# Fitting a minibinder to the edge of PqqD

A tryptophan near the end of PqqD, the bacterial peptide chaperone of pyrroloquinoline quinone biosynthesis, marks a site where a helix meets an exposed strand. Our 90-residue minibinder pairs a strand of its own with that edge. Every structure and effect described here comes from computational prediction, not from measurement.

Target sequence: MNRPQRNTAIVWRHEAGRERELLAAQQQGEDISEGGTVILVHQGTMHQLNLLGGEIWLRCDGERSLEQIINELAGEYEVDRGELEQDVRDFVADLEQRGWLIDG

Starting binder: MKEEHRKYVDKLIGILRENLPEMNGPWYGMILLLGKESLIEYYGVPEEEVEEVKEELKEAVKEYIEKHPEEFKKVEVEIEEDVIILRKKR

Computed backbone of the complex, before any changes:
Amino acid sequence: MNRPQRNTAIVWRHEAGRERELLAAQQQGEDISEGGTVILVHQGTMHQLNLLGGEIWLRCDGERSLEQIINELAGEYEVDRGELEQDVRDFVADLEQRGWLIDG
Amino acid sequence: MKEEHRKYVDKLIGILRENLPEMNGPWYGMILLLGKESLIEYYGVPEEEVEEVKEELKEAVKEYIEKHPEEFKKVEVEIEEDVIILRKKR
């Protein structure tokens, strides 16, 4: 997949207020540390992405190559580039297999 | 559990099985929505059967966890009134 693009059939949101609703659901003692604010809704299930997953998803606009996505994230976060590249490629492949990303 | 409700249990357990191995890397968790409107709209549960099916679904998840503990070794599960929350452990 050269320039991954979010499939418009997938409902998603990027909002801090949504996080508060999820935290309320978890009030029985479990922490959602590392939780991001990007939520995908598919077939009555909410799928939560962590911070990195949300940042990848938001950059899947059909205009960026995988290499550009990796470069941008490597420039913004202090992470091992090799691990970052693998995480980006694996995540995009997973979402492509699900049909949630298409080739731009 | 009523036999005619098996299809709803199978759907929920299928969602769990499809998504548990994928709770790695950029994934963090999922929320199974079991509120009245969600069960009617997404599962096709008749309104008058919603409360019974909801309890059957929660029990089915508990039983699945008991039978497959290795699948939840790195996953935390909270079962509440209208949701089941699955989160990756730290």
């Amino acid at each position: 997949m050269n320039r991954p693009q979010r499939n418009t059939a997938i409902v998603w949101r990027h909002e801090a207020g949504r996080e508060r609703e999820l935290l309320a659901a978890q009030q029985q003692g479990e922490d959602i540390s590392e939780g991001g604010t990007v939520i995908l809704v598919h077939q009555g299930t909410m799928h939560q992405l962590n911070l990195l997953g949300g940042e990848i998803w938001l950059r899947c606009d059909g205009e960026r190559s995988l290499e550009q996505i990796i470069n941008e994230l490597a420039g913004e976060y202090e992470v091992d580039r090799g691990e970052l590249e693998q995480d980006v490629r694996d995540f995009v492949a997973d979402l492509e297999q699900r049909g949630w990303l298409i080739d731009g | 559990m009523k036999e005619e409700h098996r299809k709803y249990v199978d759907k929920l357990i299928g969602i769990l099985r499809e998504n548990l191995p994928e709770m790695n890397g950029p994934w963090y968790g999922m929320i199974l929505l079991l509120g009245k409107e969600s069960l009617i709209e997404y599962y096709g549960v008749p309104e008058e059967e919603v409360e019974e099916v909801k309890e059957e679904l929660k029990e089915a998840v508990k039983e699945y966890i008991e039978k497959h503990p290795e699948e939840f070794k790195k996953v935390e599960v909270e079962i509440e009134e209208d949701v089941i929350i699955l989160r990756k452990k730290r």

All swaps are in the binder, and each mutant is built from, and compared with, the best design so far.

## The loop leading into the paired strand

Binder Pro26 rests on target Phe91, Tyr28 on target Glu34, Gly35, Gln48 and Asn50, and Met30 on target Thr45. What do p.Pro26Glu, p.Tyr28Gln and p.Met30Phe do?

They are predicted to stabilize the complex, and all carry forward. Glu26 adds a hydrogen bond to target Asn50 and reaches Leu52 and Gly53, which may help, though no swap is tested alone.

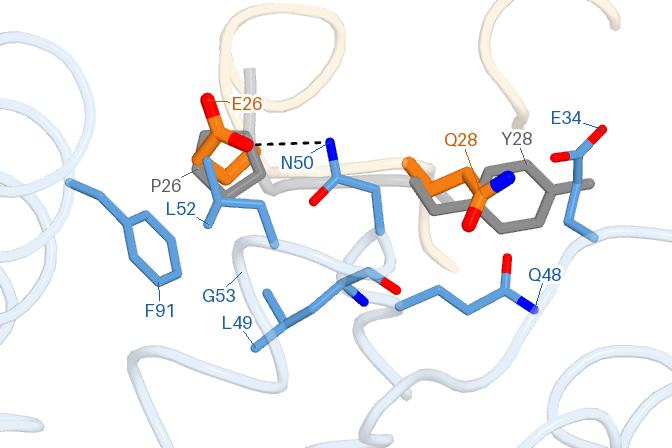
Swaps p.Tyr28Gln and p.Pro26Glu, with old side chains gray, new ones orange, and target residues including Gln48, Asn50 and Phe91 blue. Each close-up shows one of several predicted models, with close polar atoms joined by dashes; the discussion ignores those that don't recur across predictions.

Binder Trp27 occupies a target pocket lined by Leu49, Phe91, Leu95 and Trp100, and hydrogen-bonds to Asp94. What if it changes along with its neighbors, through p.Glu26Trp, p.Trp27Tyr and p.Gln28His?

Predicted binding is weaker. Tyr27 bonds to target Arg98 but leaves Phe91, Asp94 and Leu95, while Trp26 lacks the side-chain bond to target Asn50. Either change could contribute.

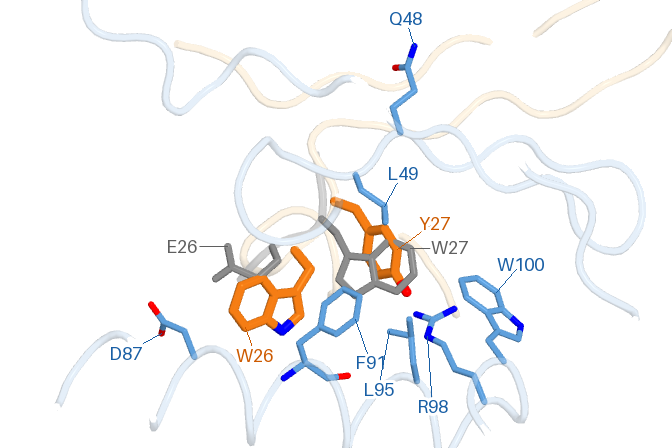
Swaps p.Trp27Tyr and p.Glu26Trp near target Phe91, Arg98 and Trp100.

Binder Gly29 pairs with the backbone of target Gln48, while loop residue Glu80 has no lasting partner. How do p.Gly29Ser and p.Glu80Arg fare?

This pair is predicted to destabilize the complex. Ser29 adds a hydrogen bond to target Gln48 and Arg80 stays unengaged, so the contacts don't explain the loss.

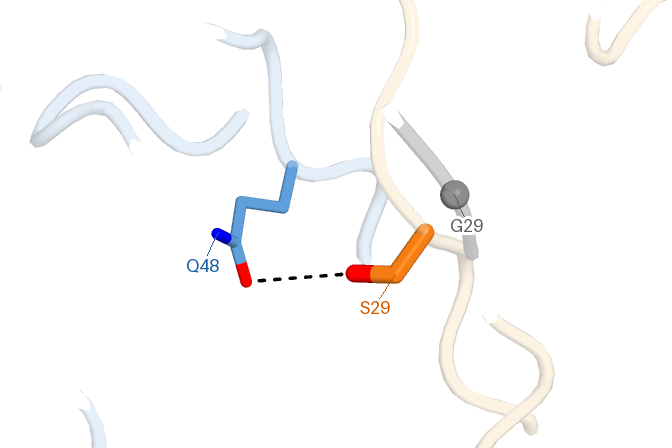
Swap p.Gly29Ser beside target Gln48.

Asn19, in the binder's first helix, grazes target His47 and Arg98, and Glu26 bonds to target Asn50. What happens when p.Asn19Lys and p.Glu26Val accompany p.Gly29Ser?

Predicted binding is about the same, and the swaps are dropped. Lys19 bonds to target His47 but approaches positive Arg98. Val26 gives up a bond to target Asn50 but avoids repulsion from Asp87. These effects may cancel.

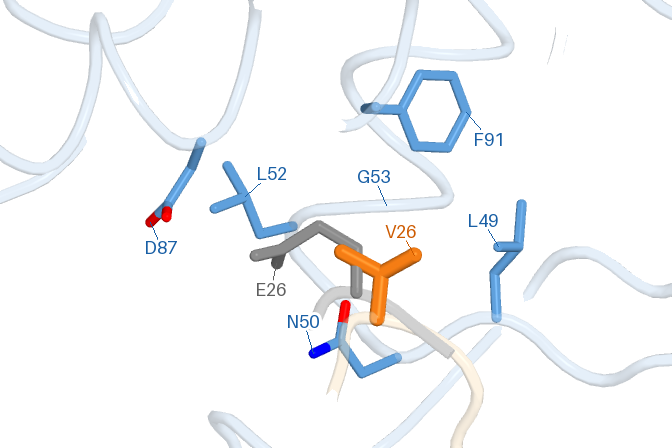
Swap p.Glu26Val near target Asn50, Asp87 and Phe91.

## The strand and its flanks

Binder loop residue Glu22 bonds to target His47 and forms a salt bridge with Arg98, while Phe30 leans on target Thr45. What follows from p.Glu22Ser and p.Phe30His?

Predicted binding is stronger, making this the best design so far. Ser22 hardly meets the target, but His30 lies against target His47 and hydrogen-bonds to it, perhaps outweighing the lost bridge.

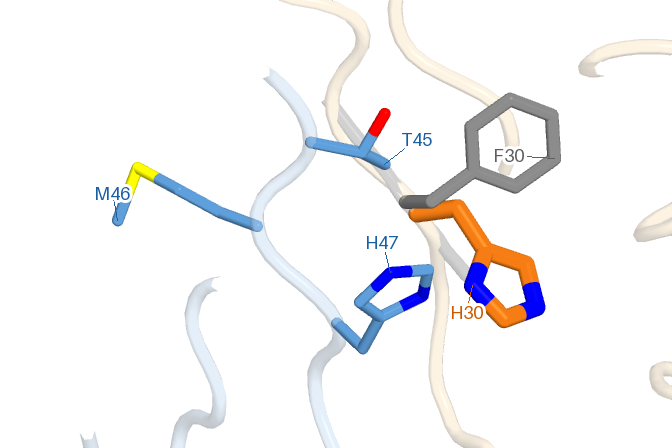
Swap p.Phe30His beside target Thr45, Met46 and His47.

Binder Gln28 bonds to the backbone of target Gly36, Tyr42 in the second helix covers target Gln43 and Gly44, and Lys88 brushes target Asn50. What about p.Gln28Val, p.Tyr42Arg and p.Lys88Ala?

Together they are predicted to destabilize the complex. Val28 keeps the strand pairing without the Gly36 bond, Arg42 makes only glancing contact, and Ala88 has no steady partner. Losing the ring at 42 is one plausible cost.

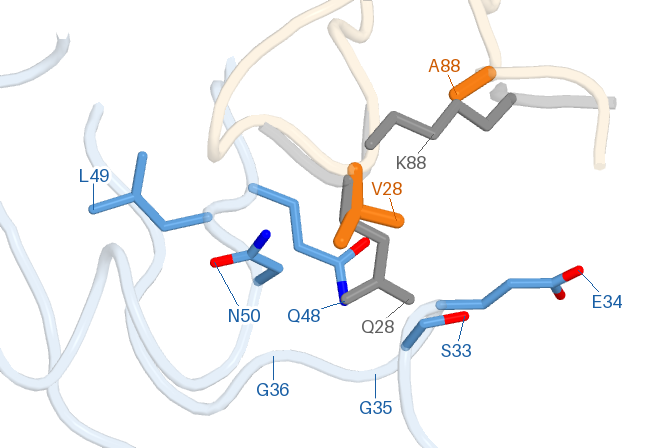
Swaps p.Gln28Val and p.Lys88Ala with target Gly36, Gln48 and Asn50.

Binder Glu18 skims target Arg98 from the first helix, and Glu26 holds target Asn50. Do p.Glu18Lys and p.Glu26Asp matter?

Predicted binding hardly moves, and neither is kept. Lys18 remains peripheral, and Asp26 preserves glutamate's contacts, suggesting that a shorter acid can do the same job.

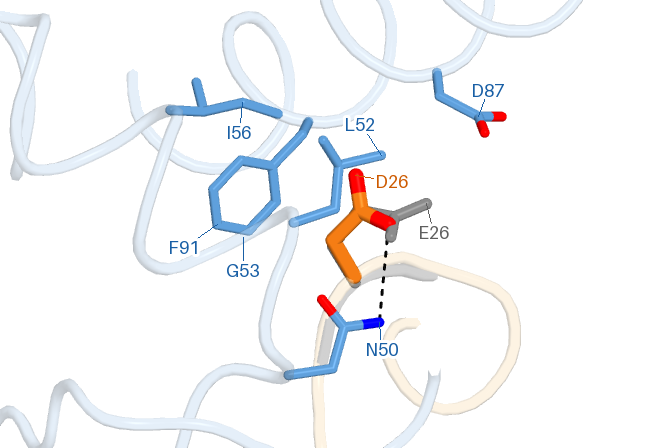
Swap p.Glu26Asp near target Asn50, Leu52 and Asp87.

Binder Ser22 sits loosely by target Arg98, Gln28 bonds to target Gly36, and His30 to target His47. Where do p.Ser22Thr, p.Gln28Leu and p.His30Arg lead?

They lead to weaker predicted binding. Thr22 gains a bond to target Arg98, and Leu28 trades its side-chain bond for packing. Arg30 still holds target His47 but brings positive charge near Arg98, a possible penalty.

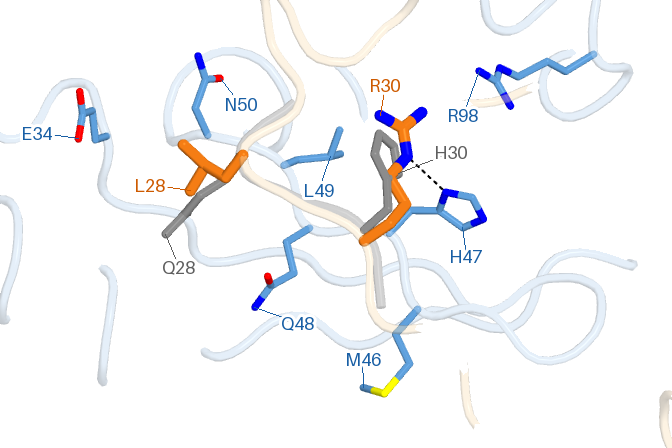
Swaps p.Gln28Leu and p.His30Arg with target His47, Gln48 and Arg98.

Binder Ile31 pairs with target Met46 and touches Gln48, while Glu26 and His30 bond to target Asn50 and His47. How does the interface respond to p.Glu26Ala, p.His30Ser and p.Ile31Asn?

This mutant is predicted to destabilize the complex. Backbone pairing and the His47 bond survive, but all three positions shed packing, and Ala26 has no side-chain bond to offer. The combined losses probably count.

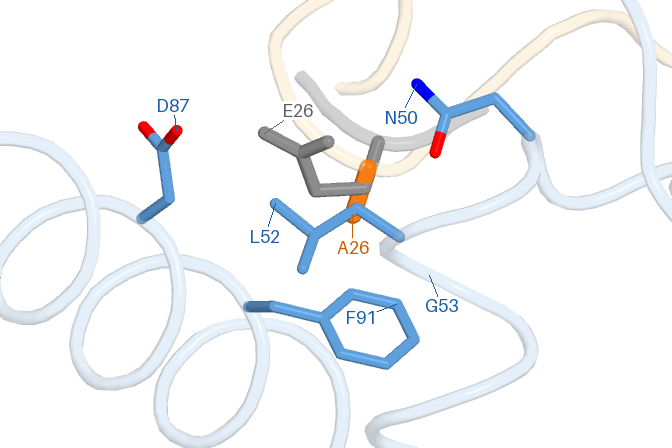
Swap p.Glu26Ala near target Asn50, Leu52 and Phe91.

## The pocket and the binder's helices

Binder Trp27 fills the pocket, Glu18 lies near target Arg98, and Tyr42 covers the target's Gln43–Gly44 turn. What comes of p.Glu18Lys, p.Trp27Arg and p.Tyr42His?

Predicted binding is far weaker, and the binder cannot be placed reliably. Since Lys18 is tolerated in an earlier mutant, suspicion falls on putting a charge into a largely hydrophobic pocket, though His42 may contribute.

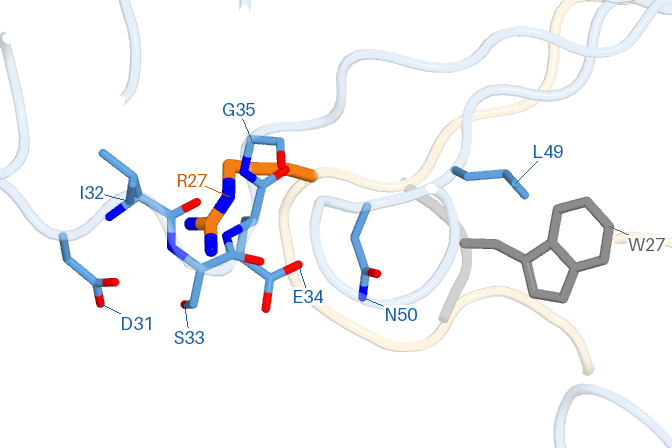
Swap p.Trp27Arg laid onto the earlier design's pose, with target Glu34, Leu49 and Asn50.

With binder Trp27 still in the pocket, Tyr42 on the turn and Ser22 grazing target Asp94 and Arg98, what do p.Ser22Gly, p.Trp27Tyr and p.Tyr42Phe bring?

They are predicted to stabilize the complex and are all kept. Tyr27 touches target Leu49 and Phe91 and bonds to Asp94 and Arg98, Phe42 still covers the turn, and Gly22 disengages. Tyrosine seems suited to a greasy pocket with a polar rim, but its earlier appearance in a losing mutant suggests that its neighbors matter.

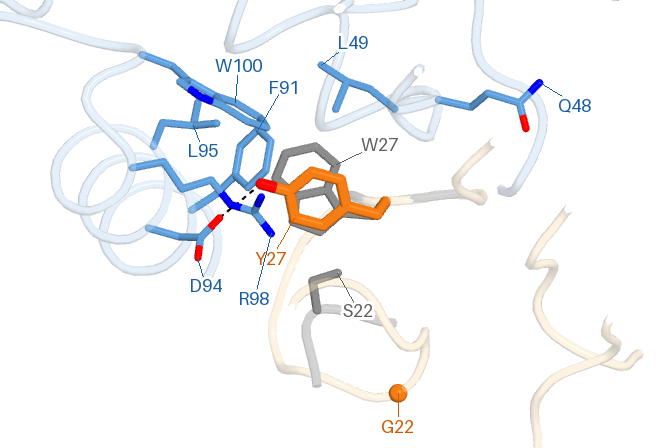
Swaps p.Trp27Tyr and p.Ser22Gly with target Phe91, Asp94 and Arg98.

Binder Tyr27 now spans pocket and rim, Gln28 bonds to target Gly36, and Phe42 lies on the turn. How do p.Tyr27Ala, p.Gln28Tyr and p.Phe42Trp compare?

Here predicted binding is weaker. Tyr28 and Trp42 both lie against the target, but Ala27 loses the rim bonds and leaves the pocket vacant, the likeliest cause.

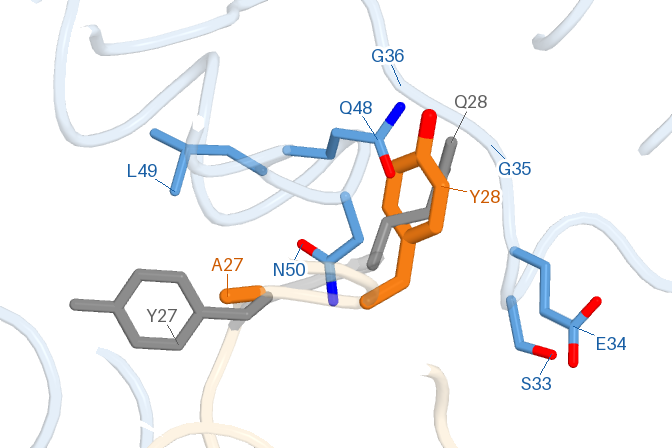
Swaps p.Gln28Tyr and p.Tyr27Ala near target Glu34, Gln48 and Leu49.

Binder Asn19 now bonds to target Arg98, while Ile31 and Leu32 touch target Gln48 and Thr45, respectively. What is the effect of p.Asn19Phe, p.Ile31Met and p.Leu32Tyr?

The swaps are predicted to destabilize the complex. Met31 shifts onto target Met46, Tyr32 stays on target Thr45, and Phe19 meets target His47, Arg98 and Trp100. Binder positions 19 and 27 both lose their bonds to Arg98, which the new contacts may not repay.

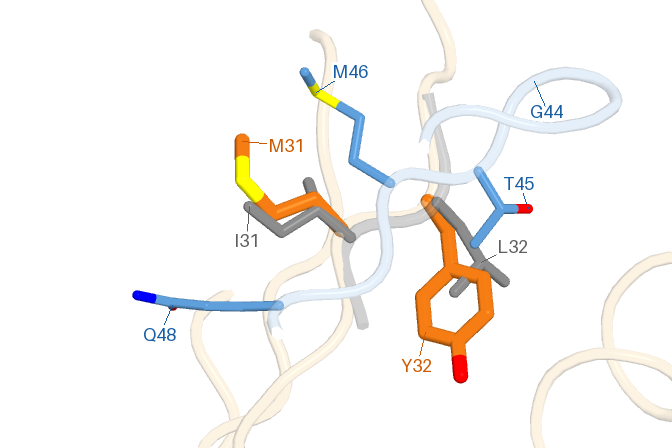
Swaps p.Ile31Met and p.Leu32Tyr beside target Thr45, Met46 and Gln48.

Binder Tyr27 holds target Asp94 and Arg98, Gln28 reaches target Gly36, and Phe42 meets the turn. What changes with p.Tyr27Phe, p.Gln28Tyr and p.Phe42Tyr?

Predicted binding stays about level, so the best design so far stands. Phe27 lacks the rim bonds but touches more of the pocket, including target Leu95 and Trp100. Tyr28 likewise spreads farther, so packing may compensate for hydrogen bonds.

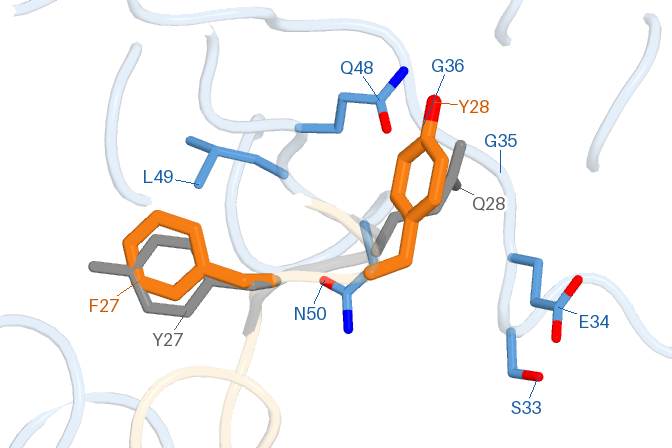
Swaps p.Tyr27Phe and p.Gln28Tyr near target Glu34, Leu49 and Asn50.

## Across the loop and strand

Binder Glu26 bonds to target Asn50 near negative Asp87, His30 holds target His47, and Ile31 touches target Gln48. What results from p.Glu26Gln, p.His30Ser and p.Ile31Gly?

Little changes in predicted binding, and the mutant is set aside. Gln26 keeps glutamate's bonds and packing without its charge, Ser30 holds His47, and Gly31 still pairs with target Met46. By comparison, the earlier Ser30 mutant may suffer from Ala26 or Asn31.

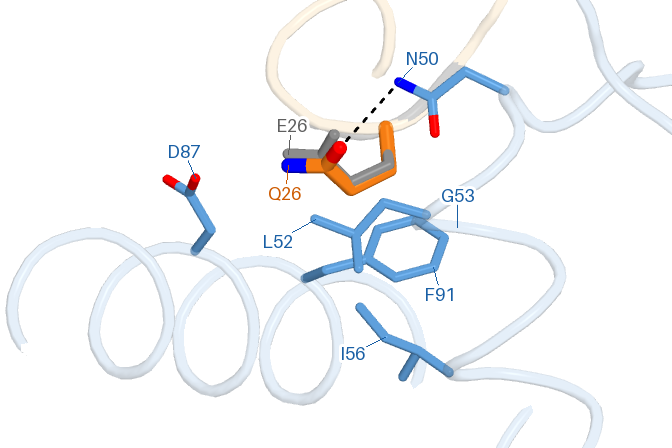
Swap p.Glu26Gln near target Asn50, Asp87 and Phe91.

With binder Glu18 beside target Arg98, Tyr27 in the pocket and Phe42 on the turn, how do p.Glu18Tyr, p.Tyr27Glu and p.Phe42Trp play out?

They are predicted to destabilize the complex greatly, leaving no trustworthy arrangement to inspect. Glu27 would plausibly bury a negative charge near target Asp94, though the other swaps cannot be excluded.

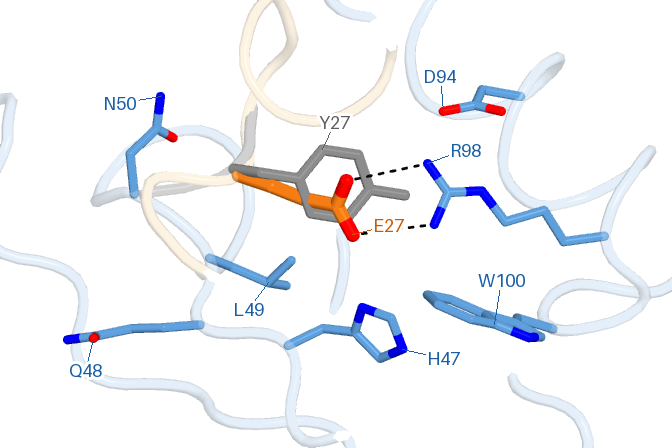
Swap p.Tyr27Glu with target Leu49, Asp94 and Trp100.

Binder His30 bonds to target His47, and Ser38, in the second helix, just reaches target Gly44. What do p.His30Phe and p.Ser38Asn do?

Predicted binding is weaker. Asn38 remains marginal, while Phe30 rests on target Thr45 and His47 without a hydrogen bond, suggesting that His47 prefers a polar partner.

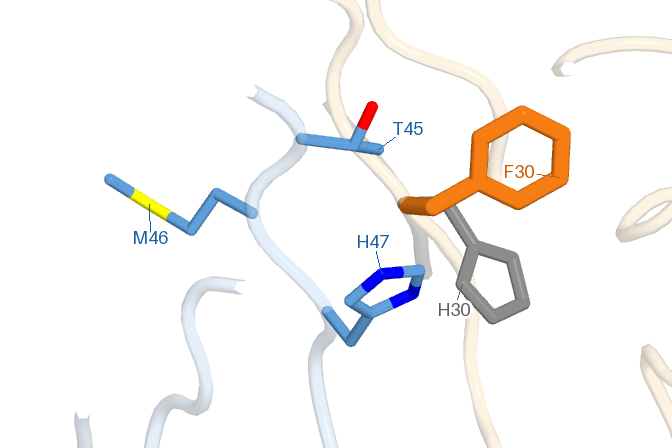
Swap p.His30Phe beside target Thr45, Met46 and His47.

## The whole interface

The best design overall carries p.Glu22Gly, p.Pro26Glu, p.Trp27Tyr, p.Tyr28Gln, p.Met30His and p.Tyr42Phe, and its predicted binding is far stronger than the starting binder's.

Final binder: MKEEHRKYVDKLIGILRENLPGMNGEYQGHILLLGKESLIEFYGVPEEEVEEVKEELKEAVKEYIEKHPEEFKKVEVEIEEDVIILRKKR

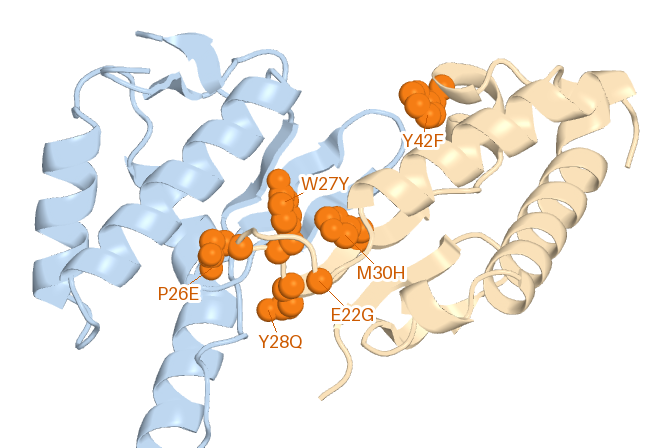
The final complex, with the target pale blue, the binder pale orange and side chains that differ from the start as orange spheres.

The predictions favor a binder whose backbone, from position 26 to 33, pairs along target Gly44 to Asn50. They favor an aromatic ring at binder position 27, either tyrosine bonding to target Asp94 and Arg98 or phenylalanine packing more broadly. Around it, the binder does well with Glu, Asp or Gln at 26 for target Asn50, Gln or perhaps Tyr at 28, His or perhaps Ser at 30 for target His47, Asn at 19 for target Arg98, and Phe or Tyr at 42 over the turn.

Because the swaps come in groups, the cautions are inferences. Above all, the predictions disfavor a charged or tiny side chain at binder position 27. Less firmly, they disfavor alanine or tryptophan at 26, valine or leucine at 28, and arginine or phenylalanine in place of histidine at 30.